A phenylalanine near the C-terminal end of the target, a zinc-finger domain-containing protein from Photorhabdus, marks one end of a helical binding site. The starting design, an 88-residue minibinder, lays its first two helices across this site.

Target sequence: MLSCYQATRLMSQALDEKIVLSQHVQLMLHLRICDGCRNFRQQLADLRTITSAFARGENENQNKVT

Starting binder sequence: SPKLTFLRQLKERTISHRENVIRYHAEDQVETFLMEIAMLLRSIGFDEYADELMEIMAENEDEPLKAVNDFLSLLDRYIAEAEAEAAN

The predicted pose of the binder on its target:
């Protein structure tokens, strides 16, 4: 149903905004059968994790210096 | 240095992405991956890095792995610059 390209675009969209139920179902079905797209979802999550860790460290360092 | 730590982690994630693109034949993921990085760089104030990444993407629309490799070269330059700053 979804191509890997369509699933990739939808995963990125879903990080920032709600997607409609039919899109969510199509993505979940695709992720059940596609190892590459499951791996990619984890990669996007990892990018958010390292960015959030950096942002927290900068905020805490600025506060402590003051 | 938090900036140096972040840049090294970003390089590691980008190398891992390249390996997975090759493993899964997933060149169609590259644009989304790099756009996510550009957005995140802007969110933490690294706008100049995001601008350079967008230029790499524009120059390599039909060559996803070349875009990833060019970005890795850019990260190496940023890391070297951050290392020099820490040595001062």
């Amino acid at each position: 149903m979804l191509s890997c390209y369509q699933a990739t675009r939808l995963m990125s969209q879903a990080l920032d905004e709600k997607i409609v139920l039919s899109q969510h179902v199509q993505l979940m079905l695709h992720l059940r059968i596609c190892d590459g797209c499951r791996n990619f979802r984890q990669q996007l999550a990892d990018l958010r994790t390292i960015t959030s860790a950096f942002a927290r460290g900068e905020n805490e360092n600025q506060n402590k210096v003051t | 240095s938090p900036k140096l730590t972040f840049l090294r982690q970003l390089k590691e994630r980008t190398i891992s992405h390249r390996e997975n693109v090759i493993r899964y034949h997933a060149e169609d993921q590259v644009e989304t991956f790099l756009m996510e990085i550009a957005m995140l760089l802007r969110s933490i104030g690294f706008d100049e890095y995001a601008d350079e990444l967008m230029e790499i993407m524009a120059e390599n629309e039909d060559e996803p792995l070349k875009a990833v490799n060019d970005f890795l070269s850019l990260l190496d330059r940023y890391i070297a610059e951050a290392e020099a700053e820490a040595a001062n």

All structures are computer models, and every effect on binding is predicted from them rather than measured. Each mutant is a variant of the best binder so far, called the reference, and is compared with it.

## Mutant 1: position 31

Changing E to D at position 31 leaves predicted binding about the same. The glutamate, on helix 2, only grazes target Y5, and the shorter aspartate makes no lasting contact, so little seems to be at stake. The starting design remains the reference.

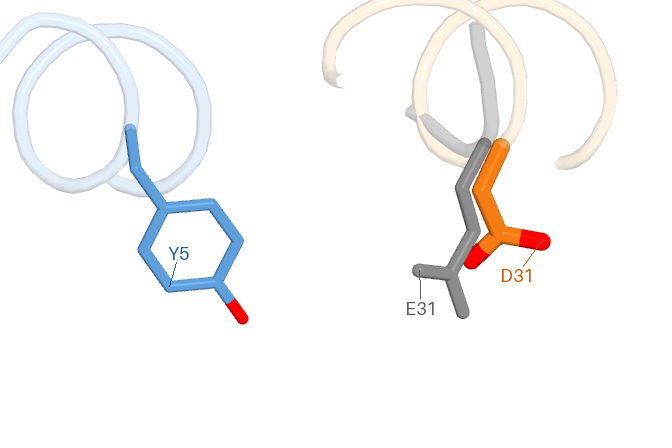
E to D at position 31 beside target Y5, with the old side chain in gray, the new one in orange and the target in blue. Throughout, dashed lines are the polar contacts of just the one model drawn; the text counts only contacts that most of the models share.

## Mutant 2: position 6

The calculation is indifferent to F to Y at position 6, on helix 1. Both rings lie against target I50, T51 and F54. Tyrosine adds a hydrogen bond to T51 with no evident benefit in this comparison, and the reference stands.

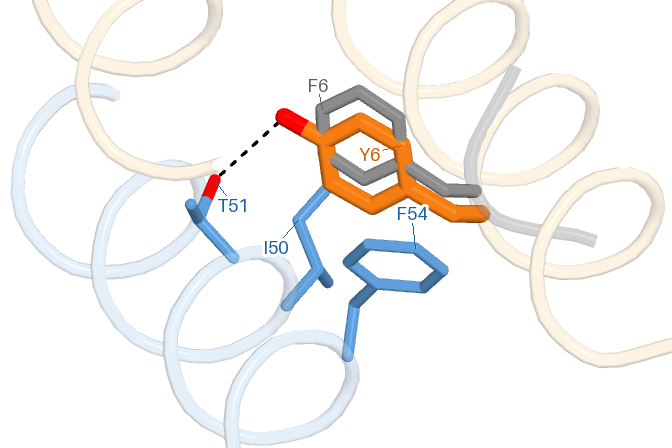
F to Y at position 6, with target I50, T51 and F54.

## Mutant 3: positions 31 and 37

Together, E to L at position 31 and I to Y at position 37 are strongly disfavored by the calculation. Binder L31 loses the marginal contact with target Y5, while binder Y37 meets target L47 as the isoleucine did. A bulky ring with a polar tip may fit poorly there, but the two changes are not separated. Neither is kept.

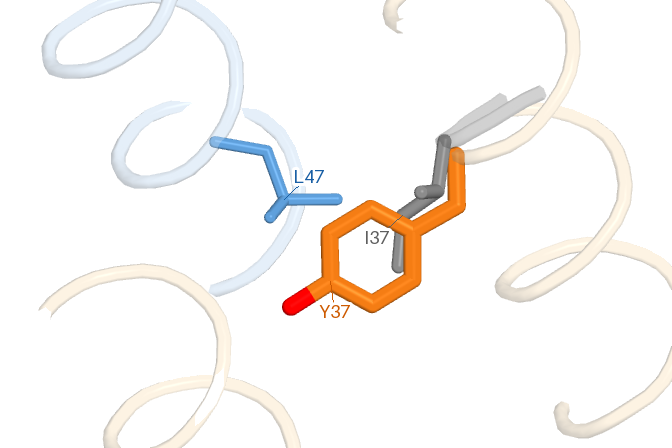
I to Y at position 37, with target L47.

## Mutant 4: position 29

Q to V at position 29 is computed to be neutral and is not adopted. Valine still touches target T8 and F40 but cannot reproduce the glutamine's hydrogen bond to the backbone of target G36. Helix 1 also loses contacts, including the bond from binder N20 to target N39. The remaining nonpolar packing may be sufficient.

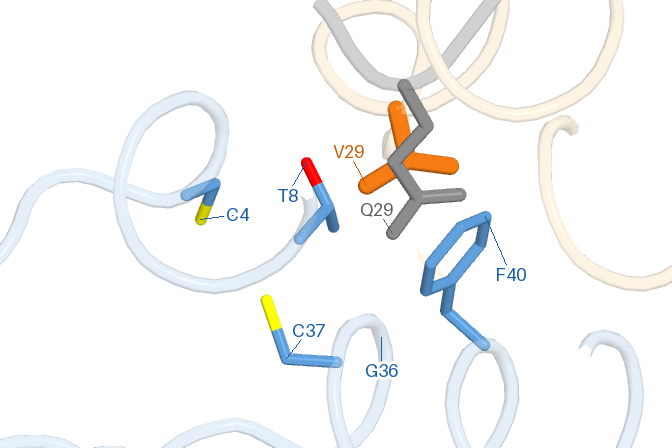
Q to V at position 29, with target T8, G36 and F40.

## Mutant 5: positions 31 and 40

The pair E to W at position 31 and L to W at position 40 is predicted to impair binding and is dropped. Binder W31 finds no stable partner. Binder W40 retains target R48 and T51 but loses L47, and the salt bridge from binder E36 to target R48 disappears. These losses suggest position 40, although this mutant cannot isolate it.

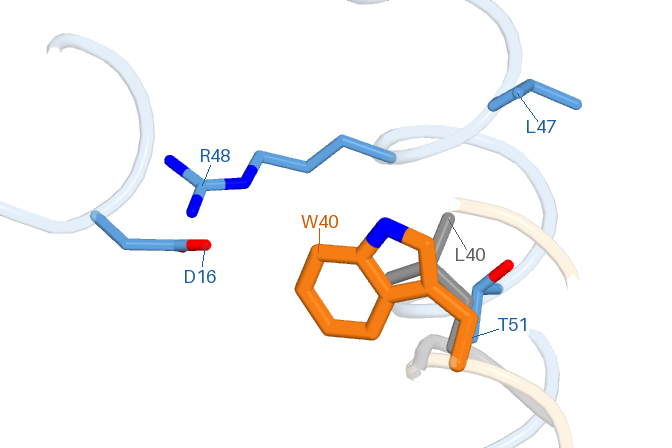
L to W at position 40, with target L47, R48 and T51.

## Mutant 6: position 17

With H to Q at position 17, predicted binding holds steady and the reference is retained. Glutamine sits against target F40 and Q43 but lacks the histidine's hydrogen bond to the latter. Binder R13 and S16 now bond to target Q43, which may compensate.

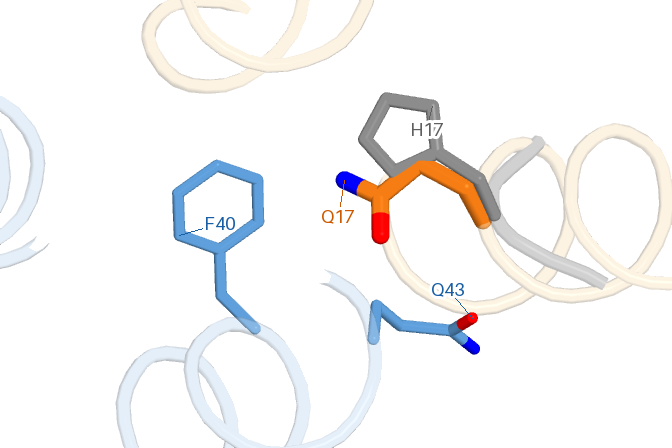
H to Q at position 17, with target F40 and Q43.

## Mutant 7: positions 20 and 44

N to D at position 20, combined with I to Y at position 44, is disfavored by the calculation and discarded. Both keep their partners and add hydrogen bonds, binder D20 to target Q43 and binder Y44 to the backbone of target T51. However, binder F6, L10 and L40 lose contact with target F54, I50 and R48, respectively. Lost packing may outweigh the new bonds, and either change could be responsible.

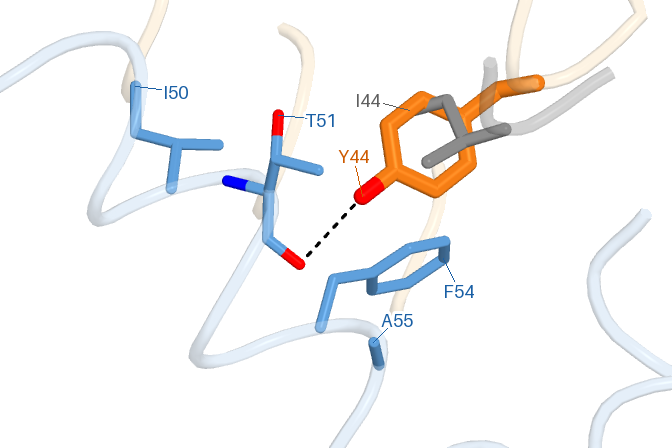
I to Y at position 44, with target I50, T51, F54 and A55.

## Mutant 8: position 39

M to K at position 39 is predicted to improve binding. Methionine only brushes target D16 and R48, whereas lysine forms a salt bridge with D16. Placing a long, positively charged side chain within reach of this acid probably explains the gain. This mutant becomes the reference.

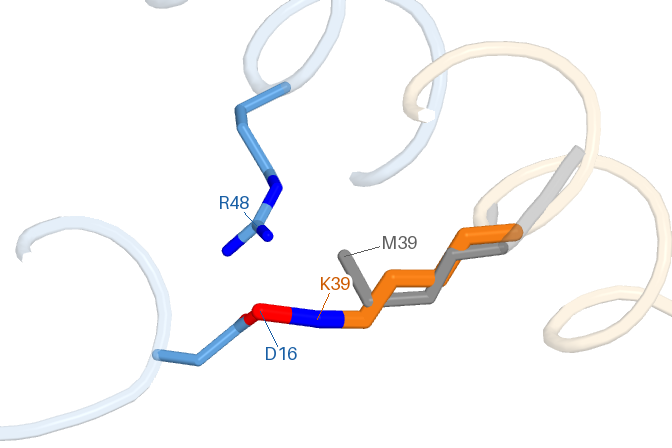
M to K at position 39, with target D16 and R48.

## Mutant 9: position 40

Made alone, L to W at position 40 is disfavored by the calculation, so leucine stays. Tryptophan again loses target L47, and binder E36 loses both its contact with that leucine and its salt bridge to target R48. New hydrogen bonds elsewhere, to target S12 and Q43, do not make up the difference. The indole appears too large to settle where leucine fits.

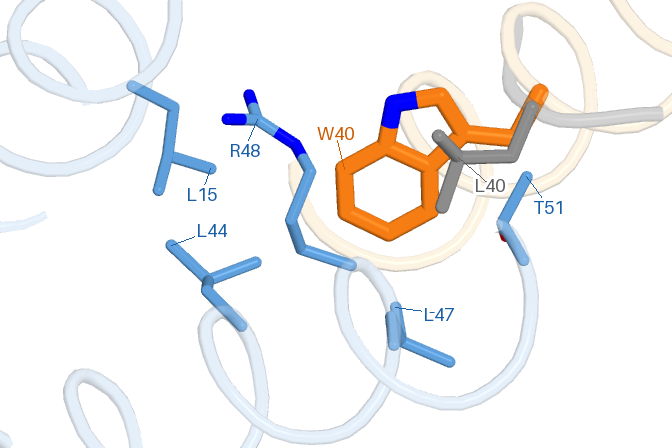
L to W at position 40, with target L44, L47, R48 and T51.

## Mutant 10: position 2

P to S at position 2 makes little difference to predicted binding and is not carried forward. Serine preserves the contact with target F54 and adds a hydrogen bond to target E58. Near the end of the chain, such a bond may offer little over bonding to water.

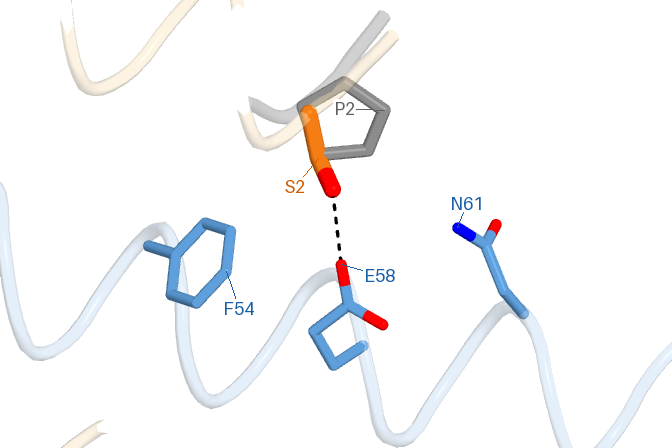
P to S at position 2, with target F54, E58 and N61.

## Mutant 11: position 6

F to Y at position 6, now made in the binder carrying K39, is favored by the calculation and joins the reference. The ring keeps target I50, T51 and F54, and its hydroxyl bonds to T51, a plausible match for a polar group on a largely nonpolar surface. The same contacts brought no gain in mutant 2, however, and they do not explain the different outcomes.

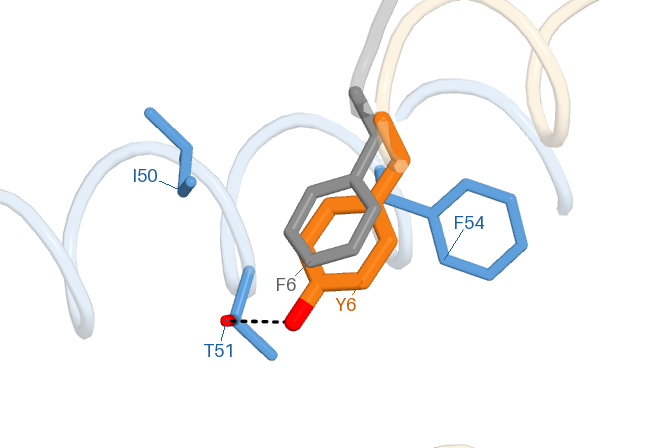
F to Y at position 6, with target I50, T51 and F54.

## Mutant 12: position 6

Y to A at position 6 is predicted to impair binding. Alanine scarcely reaches target I50 and F54 and loses T51 altogether, while contacts shift elsewhere along the interface. A methyl group seems too small to cover the surface that either aromatic ring spans. Tyrosine is retained.

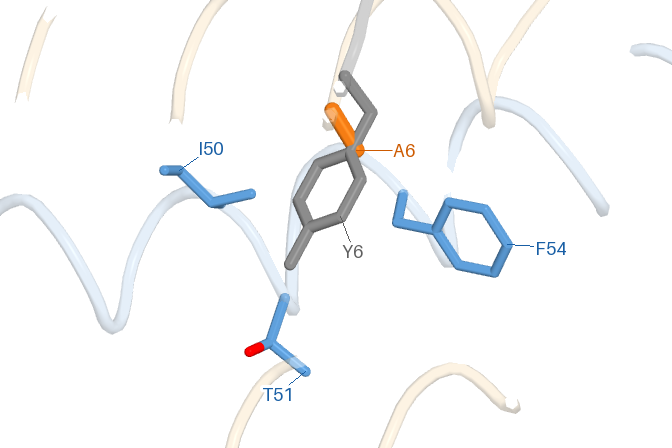
Y to A at position 6, with target I50, T51 and F54.

## Mutant 13: position 28

The calculation neither favors nor disfavors D to V at position 28, and aspartate stays. Valine rests against target C4 and Y5, which aspartate only skims. That gain may be offset as binder K39 approaches the like charge of target R48 and binder T32 and E36 lose target S12 and L15, respectively.

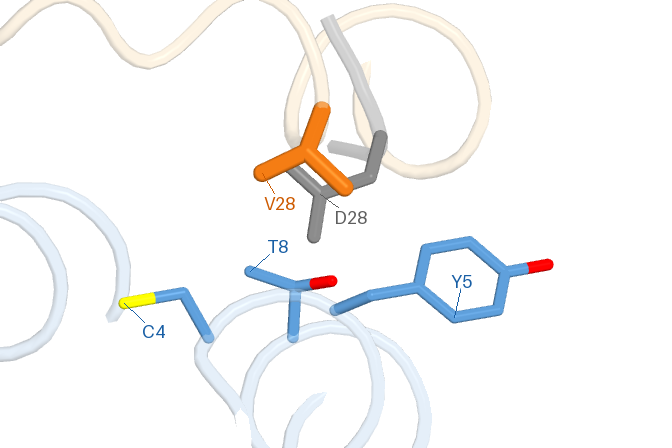
D to V at position 28, with target C4, Y5 and T8.

## Mutant 14: position 3

Predicted binding is essentially unchanged by K to R at position 3. Both side chains are positive and make only glancing contact with target F54, consistent with a peripheral role. The reference keeps lysine.

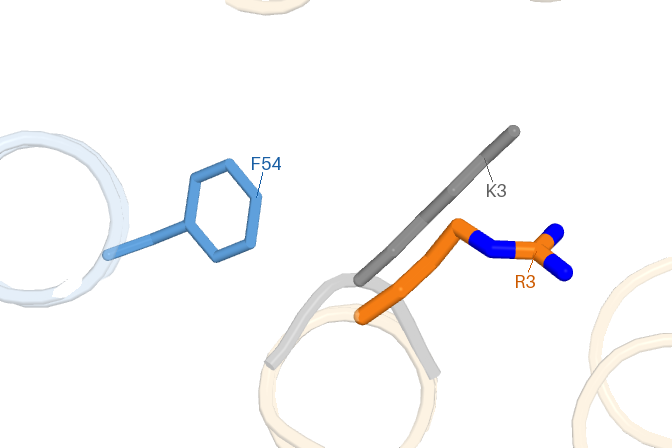
K to R at position 3, with target F54.

## Mutant 15: positions 29 and 46

Combining Q to Y at position 29 with F to I at position 46 is predicted to impair binding severely. Binder Y29 keeps target F40, adds target T8, G36 and C37, and bonds to the C37 backbone. In the binder's loop, I46 loses the phenylalanine's contact with target F54, and elsewhere contacts with target D35 and L15 lapse. Lost aromatic packing, crowding by tyrosine or both could be the cause. Neither change is kept.

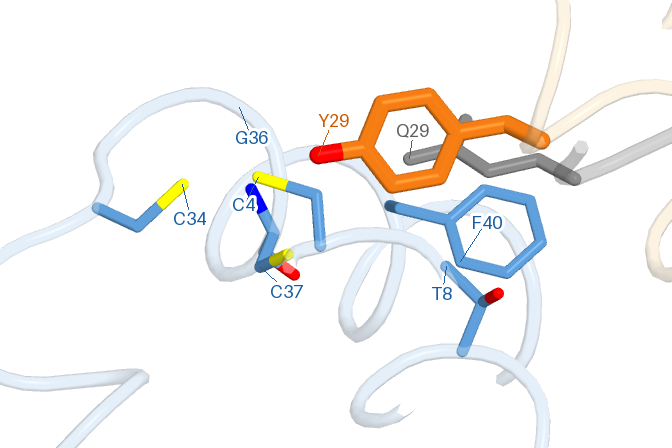
Q to Y at position 29, with target T8, G36, C37 and F40.

## Mutant 16: positions 23 and 36

Together, R to K at position 23 and E to Q at position 36 are favored by the calculation, and both enter the reference. Neither residue at position 23 engages the target consistently. Binder Q36 gives up the salt bridge to target R48 but stays against target L15, L44 and L47. Binder N20 gains a bond to the target G36 backbone, while binder R13 loses target L47. A neutral amide may be easier than a charge to bury among leucines, although neither change is tested alone.

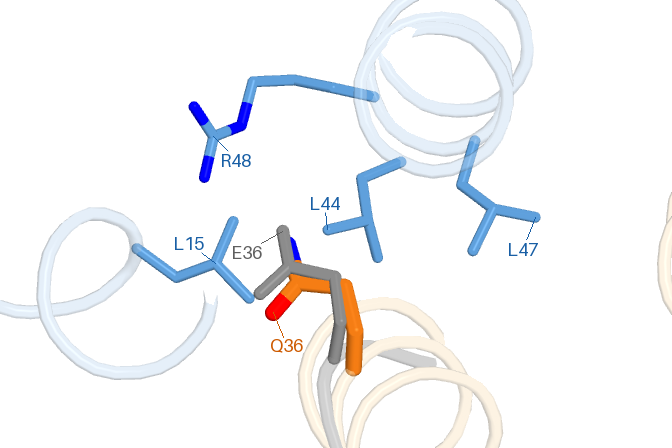
E to Q at position 36, with target L15, L44, L47 and R48.

## Mutant 17: position 33

F to L at position 33 is strongly disfavored by the calculation, and phenylalanine stays. Leucine still touches target F40 and L47, but helix 1 contacts rearrange. Despite some new packing, binder H17 loses target F40, and binder S16 and N20 lose hydrogen bonds to target Q43 and G36, respectively. The larger, flat ring may fill the center of the interface in a way that supports these neighbors.

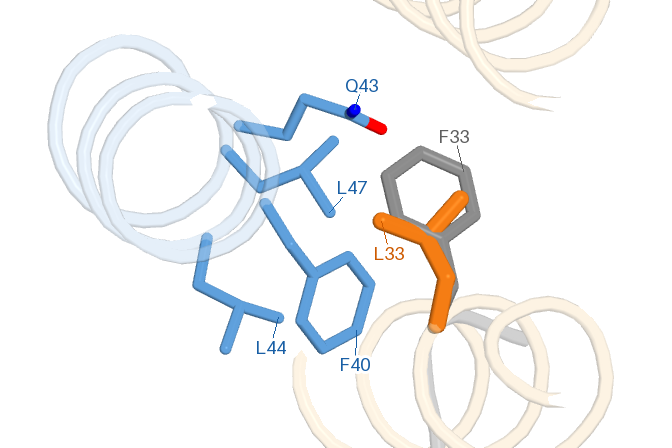
F to L at position 33, with target F40, Q43, L44 and L47.

## Mutant 18: position 24

Y to F at position 24 has no appreciable predicted effect and is not adopted. Either ring covers target D35 and G36, suggesting that the hydroxyl contributes little.

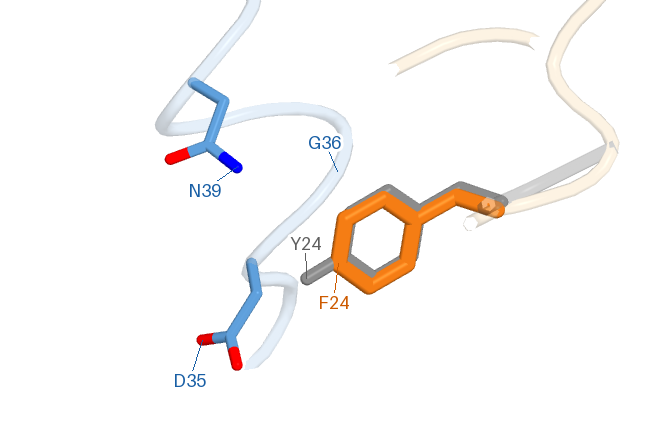
Y to F at position 24, with target D35, G36 and N39.

## Mutant 19: positions 24 and 28

The pair Y to N at position 24 and D to E at position 28 is predicted to impair binding, so the reference stands. Binder E28 reaches target Y5 and T8, but binder N24 loses target D35 and only grazes G36. Hydrogen bonds to target Q43 and the G36 backbone also disappear. Removal of the ring is a plausible cause, though it is not isolated.

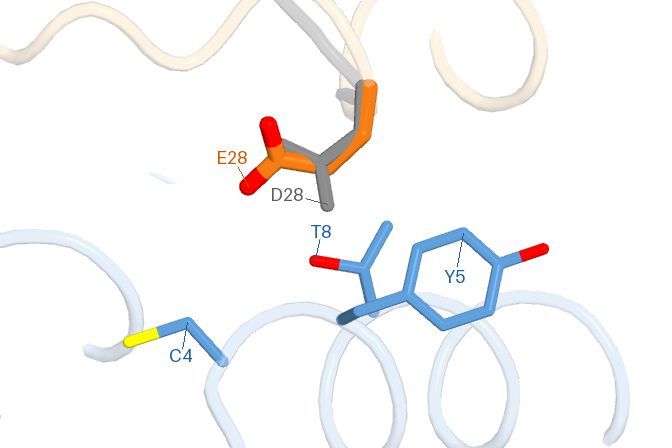
D to E at position 28, with target C4, Y5 and T8.

## The final design

The best design is mutant 16, which the calculation strongly favors over the start. It carries F to Y at position 6, R to K at position 23, E to Q at position 36 and M to K at position 39, and its interface is modelled with confidence.

Final binder sequence: SPKLTYLRQLKERTISHRENVIKYHAEDQVETFLMQIAKLLRSIGFDEYADELMEIMAENEDEPLKAVNDFLSLLDRYIAEAEAEAAN

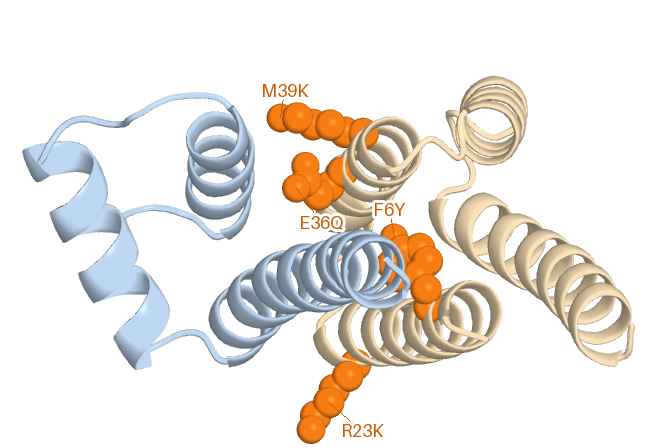
The final complex, with the target in pale blue, the binder in pale orange and side chains that differ from the start as orange spheres.

## What the target prefers

The predictions favor closely fitted nonpolar packing along target F40, L47, I50 and F54. On the binder, this means phenylalanine at position 33, leucine at 40 and an aromatic ring at 6, where tyrosine matches or exceeds phenylalanine. Binder I37, I44, F46 and a ring at 24 also seem worth keeping, though the evidence comes from paired changes.

Beside this surface, the predictions favor lysine at position 39, opposite target D16, and possibly neutral glutamine at 36, among the target's leucines. Binder R13, H17, N20 and Q29 supply further polar contacts, although positions 17 and 29 each tolerate a replacement.

The changes to avoid are leucine at position 33, alanine at 6 and tryptophan at 40, and tyrosine at 29, 37 or 44 is suspect. An added hydrogen bond does not reliably improve predicted binding, especially when existing packing is lost.